Q: What is the target?

A: It is an 8-oxo-dGTP diphosphatase from Gammaproteobacteria, paired here with a helical minibinder of 87 residues. All structures and outcomes come from computation, not measurement.

Q: The target sequence is: MSILKEIHVAVGVVKRNDTFFICKRSKEQHQGGLWEFPGGKVEPGESVFEALSRELSEEIGIQVHSSTPFMVIQHRYSDKNVRLDVHLVEDFEGEPLGAEGQECTWVSNEKLDEYDFPKANEEILKKLLKC

The starting binder is: SIDDLSPEERAELRAFLERLLKELGGDPESEAFQNYESYMRDDKEEMAFYKELIALAKKGEITFENVAALFRKYPEMEEYILEILAQ

Where do they meet?

A: The site spans target strands bearing Lys5, Val9, Lys41, His75, Lys80 and Val82, and loops bearing His30, Gln31, Tyr77 to Asp79, and Pro118 to Ala120. Binder helix 2 makes much of the contact, helped by the following loop and helices 1, 3 and 5. Each mutant is built on and compared with the incumbent, the best design so far.

Q: What does Y39R+R41A do?

A: It scores below the start. On helix 2, Arg39 hydrogen-bonds to target His75 and Tyr77 but loses the tyrosine's packing against Leu84 and Ala120. In the loop, Ala41 gives up a salt bridge to target Glu36. Either loss could matter.

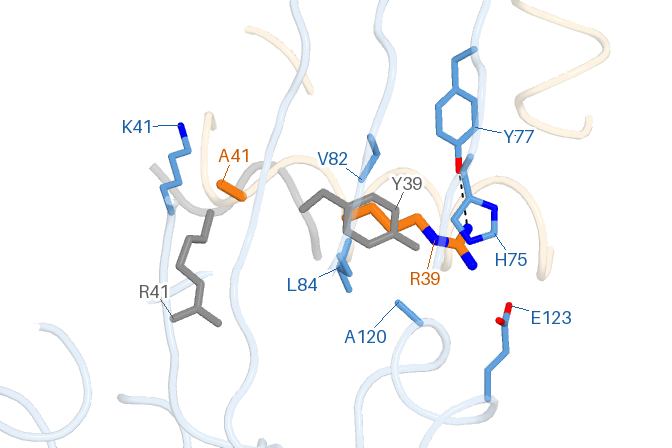
Y39R+R41A near target Lys41, His75 and Tyr77, with old side chains gray, new ones orange and target residues blue. Only one of the repeated predictions is pictured each time, with dashes for its possible hydrogen bonds; the description keeps to bonds found in a majority of the models.

Q: And K44S+Y50N, on helix 3?

A: That mutant scores far below the start. Binder Lys44 has no lasting target contact, whereas Tyr50 hydrogen-bonds to target Asp79. Asparagine may be too short to reach, but the mutant cannot be placed reliably, so this is conjecture.

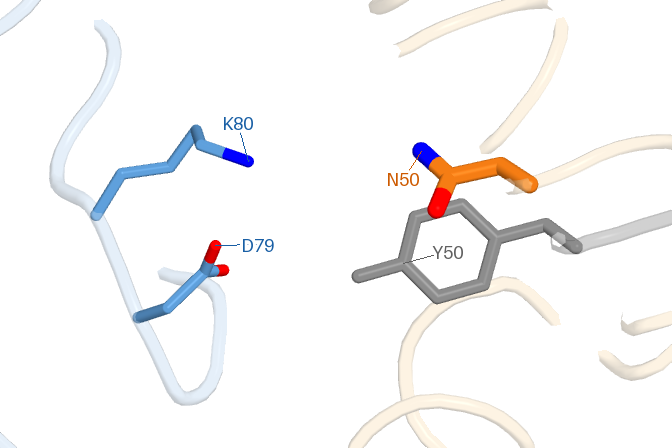
Y50N beside target Asp79 and Lys80.

Q: How about Y36F+Y80Q?

A: It is computed to be favorable and becomes the incumbent. On helix 2, Phe36 stays against target Tyr77 while shedding the hydroxyl's bonds to Asp79 and Lys80. On helix 5, Gln80 hydrogen-bonds to target Lys80, replacing the tyrosine's bonds to Asp79 and the Lys5 backbone. Binder Leu24 and Tyr50 gain packing, so perhaps this region is less crowded.

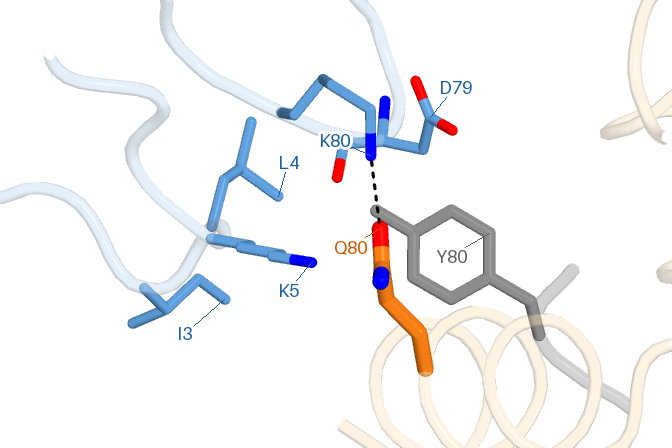
Y80Q near target Lys5, Asp79 and Lys80.

Q: What comes of E23D+E83R?

A: It scores above the incumbent, and both mutations carry forward. On helix 1, Asp23 keeps the hydrogen bonds to the side chain and backbone of target Ser78, without glutamate's packing. Arg83 on helix 5 only grazes target Ile3, where glutamate has no steady contact. These contacts do not readily explain the gain.

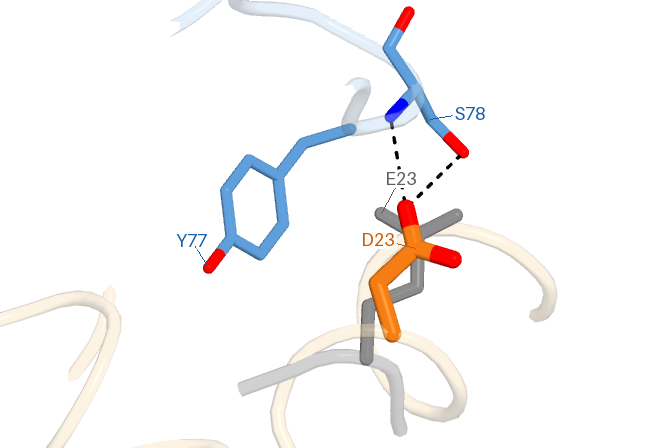
E23D beside target Tyr77 and Ser78.

Q: What about L24E+S38N?

A: The pair is computed to be strongly unfavorable, with no dependable placement on the target. In the incumbent, Leu24 on helix 1 rests against target Tyr77, and Ser38 on helix 2 hydrogen-bonds to target Gln31. A charge beside that ring or a bulkier polar group at 38 could be responsible.

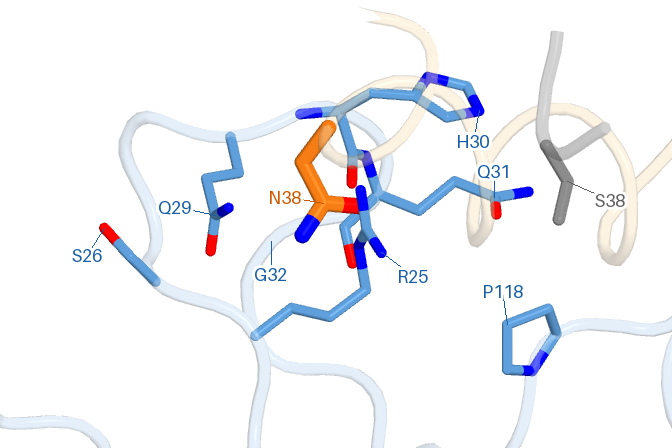
S38N overlaid on the earlier design's pose, near target His30, Gln31 and Pro118.

Q: How does F36Y+E46D fare?

A: It scores below the incumbent. Tyr36 regains a hydrogen bond to target Asp79 but stops packing against Lys80. On helix 3, Glu46 forms salt bridges to target Lys5 and Lys80, while Asp46 keeps only the latter, suggesting that the acid's length matters.

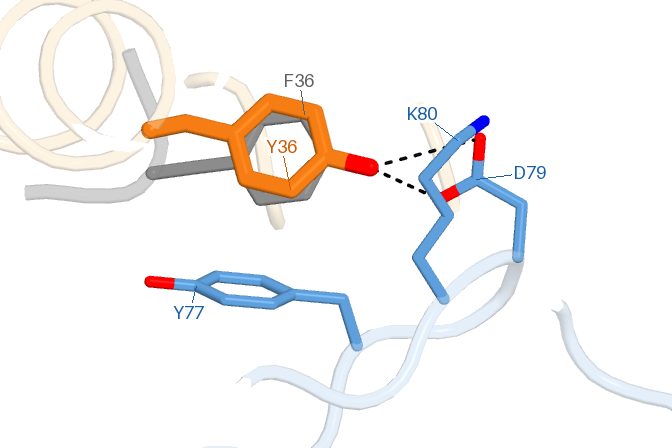
F36Y with target Tyr77, Asp79 and Lys80.

Q: And D43Y+I84H?

A: This one scores far below, and its binding geometry is uncertain. It removes the loop's salt bridge from Asp43 to target Lys41, and the helix 5 isoleucine that lies against target Ile3, Leu4 and Asp79. Histidine may be too polar for that partly greasy patch.

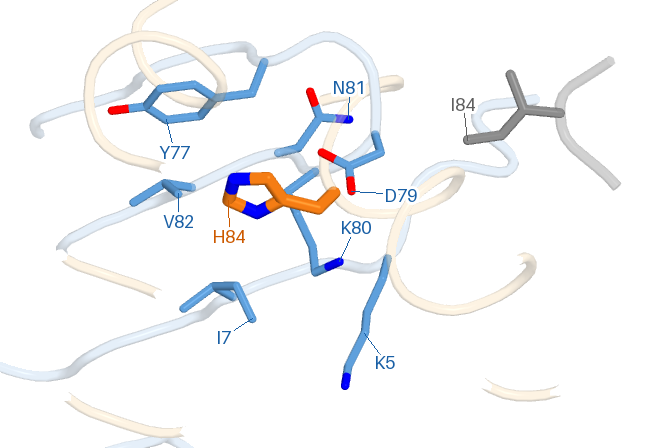
I84H superimposed on the earlier design's pose, near target Lys5, Asp79 and Lys80.

Q: What happens with E31R+Q87M?

A: It is computed to be highly unfavorable, and no trustworthy complex emerges. The incumbent's Glu31 on helix 2 lies against target Lys119, and its terminal Gln87 against target Ile3. Arginine might repel the lysine, though the two mutations cannot be separated.

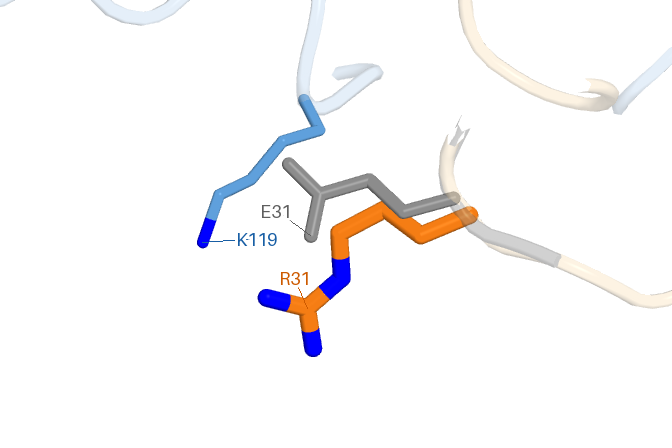
E31R laid onto the earlier design's pose beside target Lys119.

Q: What of R41L+M77E?

A: It scores below the incumbent. Leu41 trades the salt bridge with target Glu36 for packing against Val9 and Lys41. On helix 5, Met77 only brushes the target, but Glu77 brings a negative charge close to target Asp79, and binder Gln80 loses its hydrogen bond. Repulsion is a plausible cost.

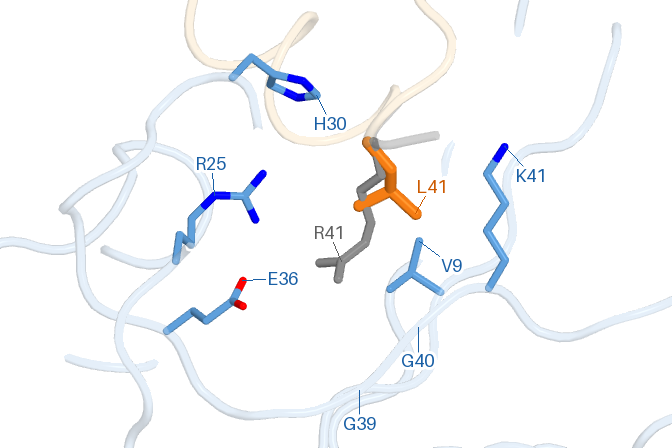
R41L among target Val9, Glu36 and Lys41.

Q: How about Q34I+F36P?

A: The mutant scores far below, and the binder shifts. Gln34 skims target His30 and Gln31, whereas Ile34 lands on Tyr77 and Val82. Pro36 loses the phenylalanine's contacts, and binder Asn35 lets go of target Ala120. Proline, lacking a backbone NH, may distort helix 2.

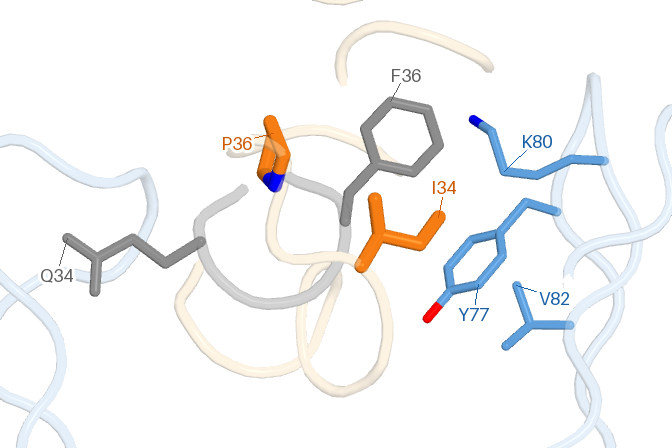
Q34I+F36P near target Tyr77, Lys80 and Val82, with the old binder laid onto the new pose.

Q: And D23E+E37F?

A: It is computed to be strongly unfavorable. Glu23 keeps the bonds to target Ser78 and adds packing, but Phe37 on helix 2 loses glutamate's hydrogen bond and packing with target His30. The binder moves, and its Tyr39 leaves target His75. The lost polar anchor seems the likelier cause.

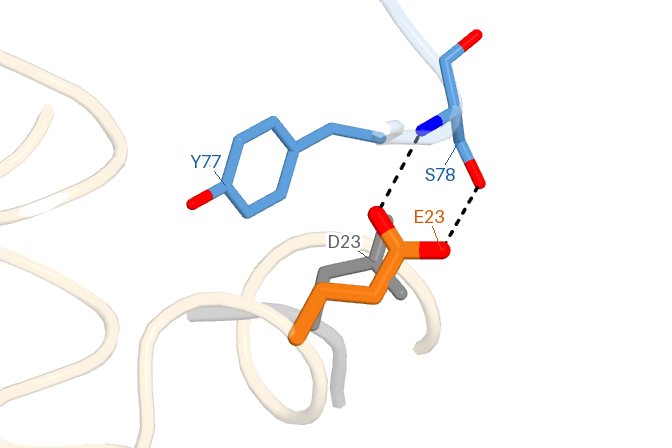
D23E next to target Tyr77 and Ser78.

Q: What does E31I+Q34F give?

A: It scores far below the incumbent. Ile31 loses contact with target Lys119, while Phe34 turns a glancing contact into packing against His30 and Pro118. The binder repositions, and its Asn35 and Ser38 lose their hydrogen bonds, suggesting that the new packing comes at the neighbors' expense.

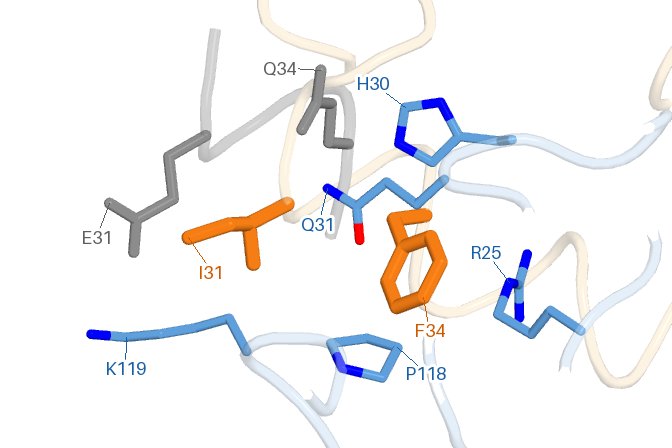
E31I+Q34F near target His30, Pro118 and Lys119.

Q: What about F36V+S38M?

A: That pair is computed to be unfavorable. The smaller Val36 touches target Tyr77 but no longer Lys80. Met38 reaches target Pro118 and Asn121 but forfeits serine's hydrogen bond to Gln31. Binder Tyr50 and Gln80 also lose contacts, for which the new packing apparently cannot compensate.

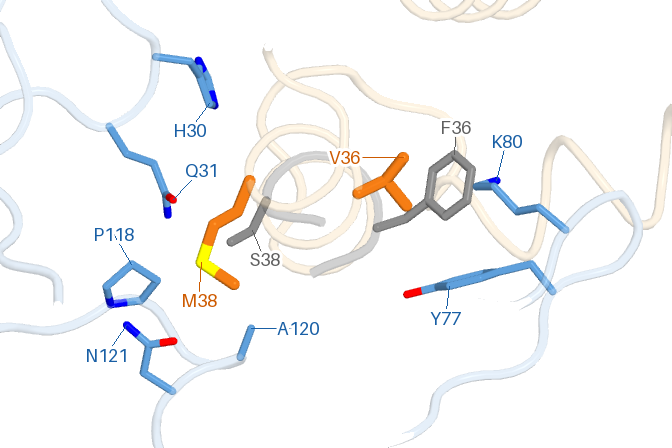
F36V+S38M with target Gln31, Tyr77, Lys80 and Pro118.

Q: How does F36Y+Q80E compare?

A: It scores far below. Tyr36 adds hydrogen bonds to target Asp79 and Lys80, and Glu80 replaces glutamine's hydrogen bond to Lys80 with a salt bridge. However, binder Glu80 and Glu46 now both sit near target Asp79, and Glu46 loses its bridge to target Lys5. Crowded negative charges may outweigh the added bonds.

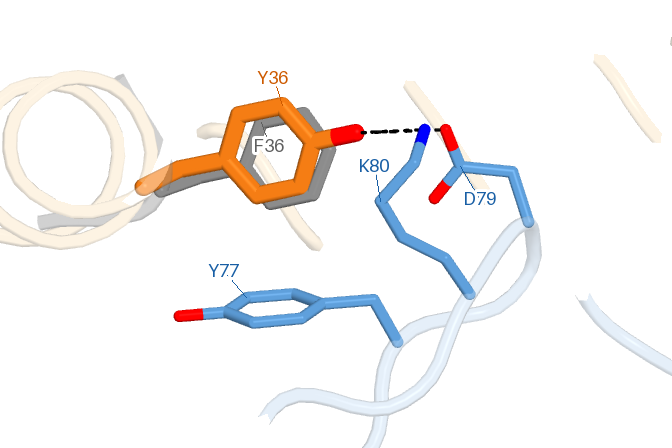
F36Y beside target Tyr77, Asp79 and Lys80.

Q: And S38T+R41L?

A: It scores above the incumbent and replaces it. Thr38 keeps the hydrogen bond to target Gln31, adds one to His30 and packs against Ala120, as suits a hydroxyl paired with a methyl. Leu41 again swaps target Glu36 for Val9 and Lys41. Since it also appears in a losing mutant, its own contribution is unresolved.

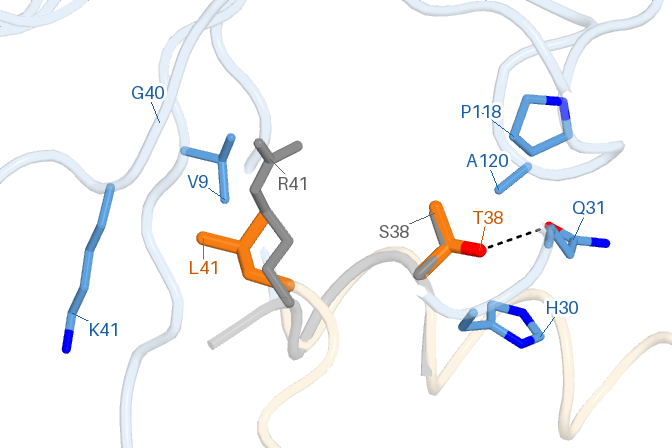
S38T+R41L among target Val9, His30, Gln31, Lys41 and Ala120.

Q: What happens with Q34Y+L41F?

A: It is computed to be highly unfavorable. Tyr34 loses glutamine's packing against target His30, and its backbone hydrogen bond moves to Gln31. Phe41 touches the same residues as leucine, but binder Leu20, Met40 and Gln80 each lose packing. The larger rings may prevent close seating.

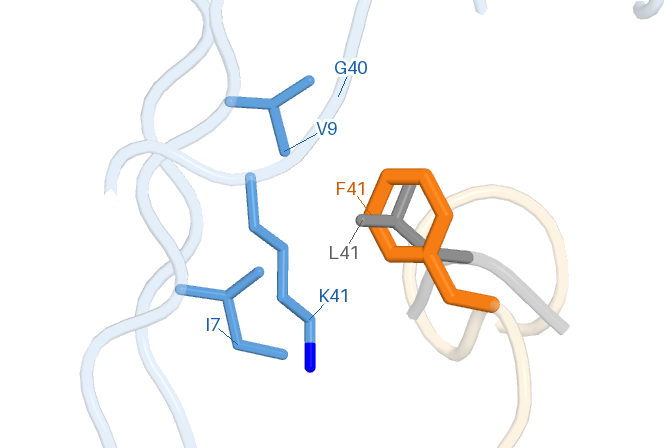
L41F near target Ile7, Val9 and Lys41.

Q: Which design is best overall?

A: The one combining Y36F+Y80Q, E23D+E83R and S38T+R41L. It scores far above the start, and its interface is predicted with confidence. Its sequence is: SIDDLSPEERAELRAFLERLLKDLGGDPESEAFQNFETYMLDDKEEMAFYKELIALAKKGEITFENVAALFRKYPEMEEQILRILAQ

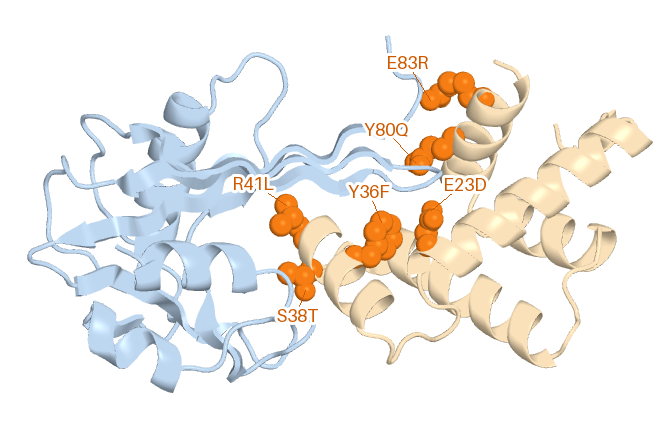
The final complex, with the target pale blue, the binder pale orange and side chains that differ from the start as orange spheres.

Q: What does this target want from a binder?

A: The predictions favor a mix of packing and hydrogen bonds along helix 2, though paired mutations leave individual credit uncertain. That means Phe36 against target Tyr77 and Lys80, Tyr39 against target His75, Val82 and Leu84, and Asn35 bonded to the backbone of target Ala120. Binder Glu37 and a small hydroxyl-bearing residue at 38 engage the target's His30 and Gln31 loop, while leucine at 41 can cover target Val9.

On the flanking helices, they favor an acid at 23 for target Ser78, a long acid at 46 for target Lys5 and Lys80, tyrosine at 50 for target Asp79, neutral glutamine at 80, and aliphatic side chains at 24 and 84. They disfavor mutants with extra acids at binder positions 77 or 80, proline at 36, bulky hydrophobic or aromatic residues at 34, or replacements for binder Glu31, Glu37 or Asp43.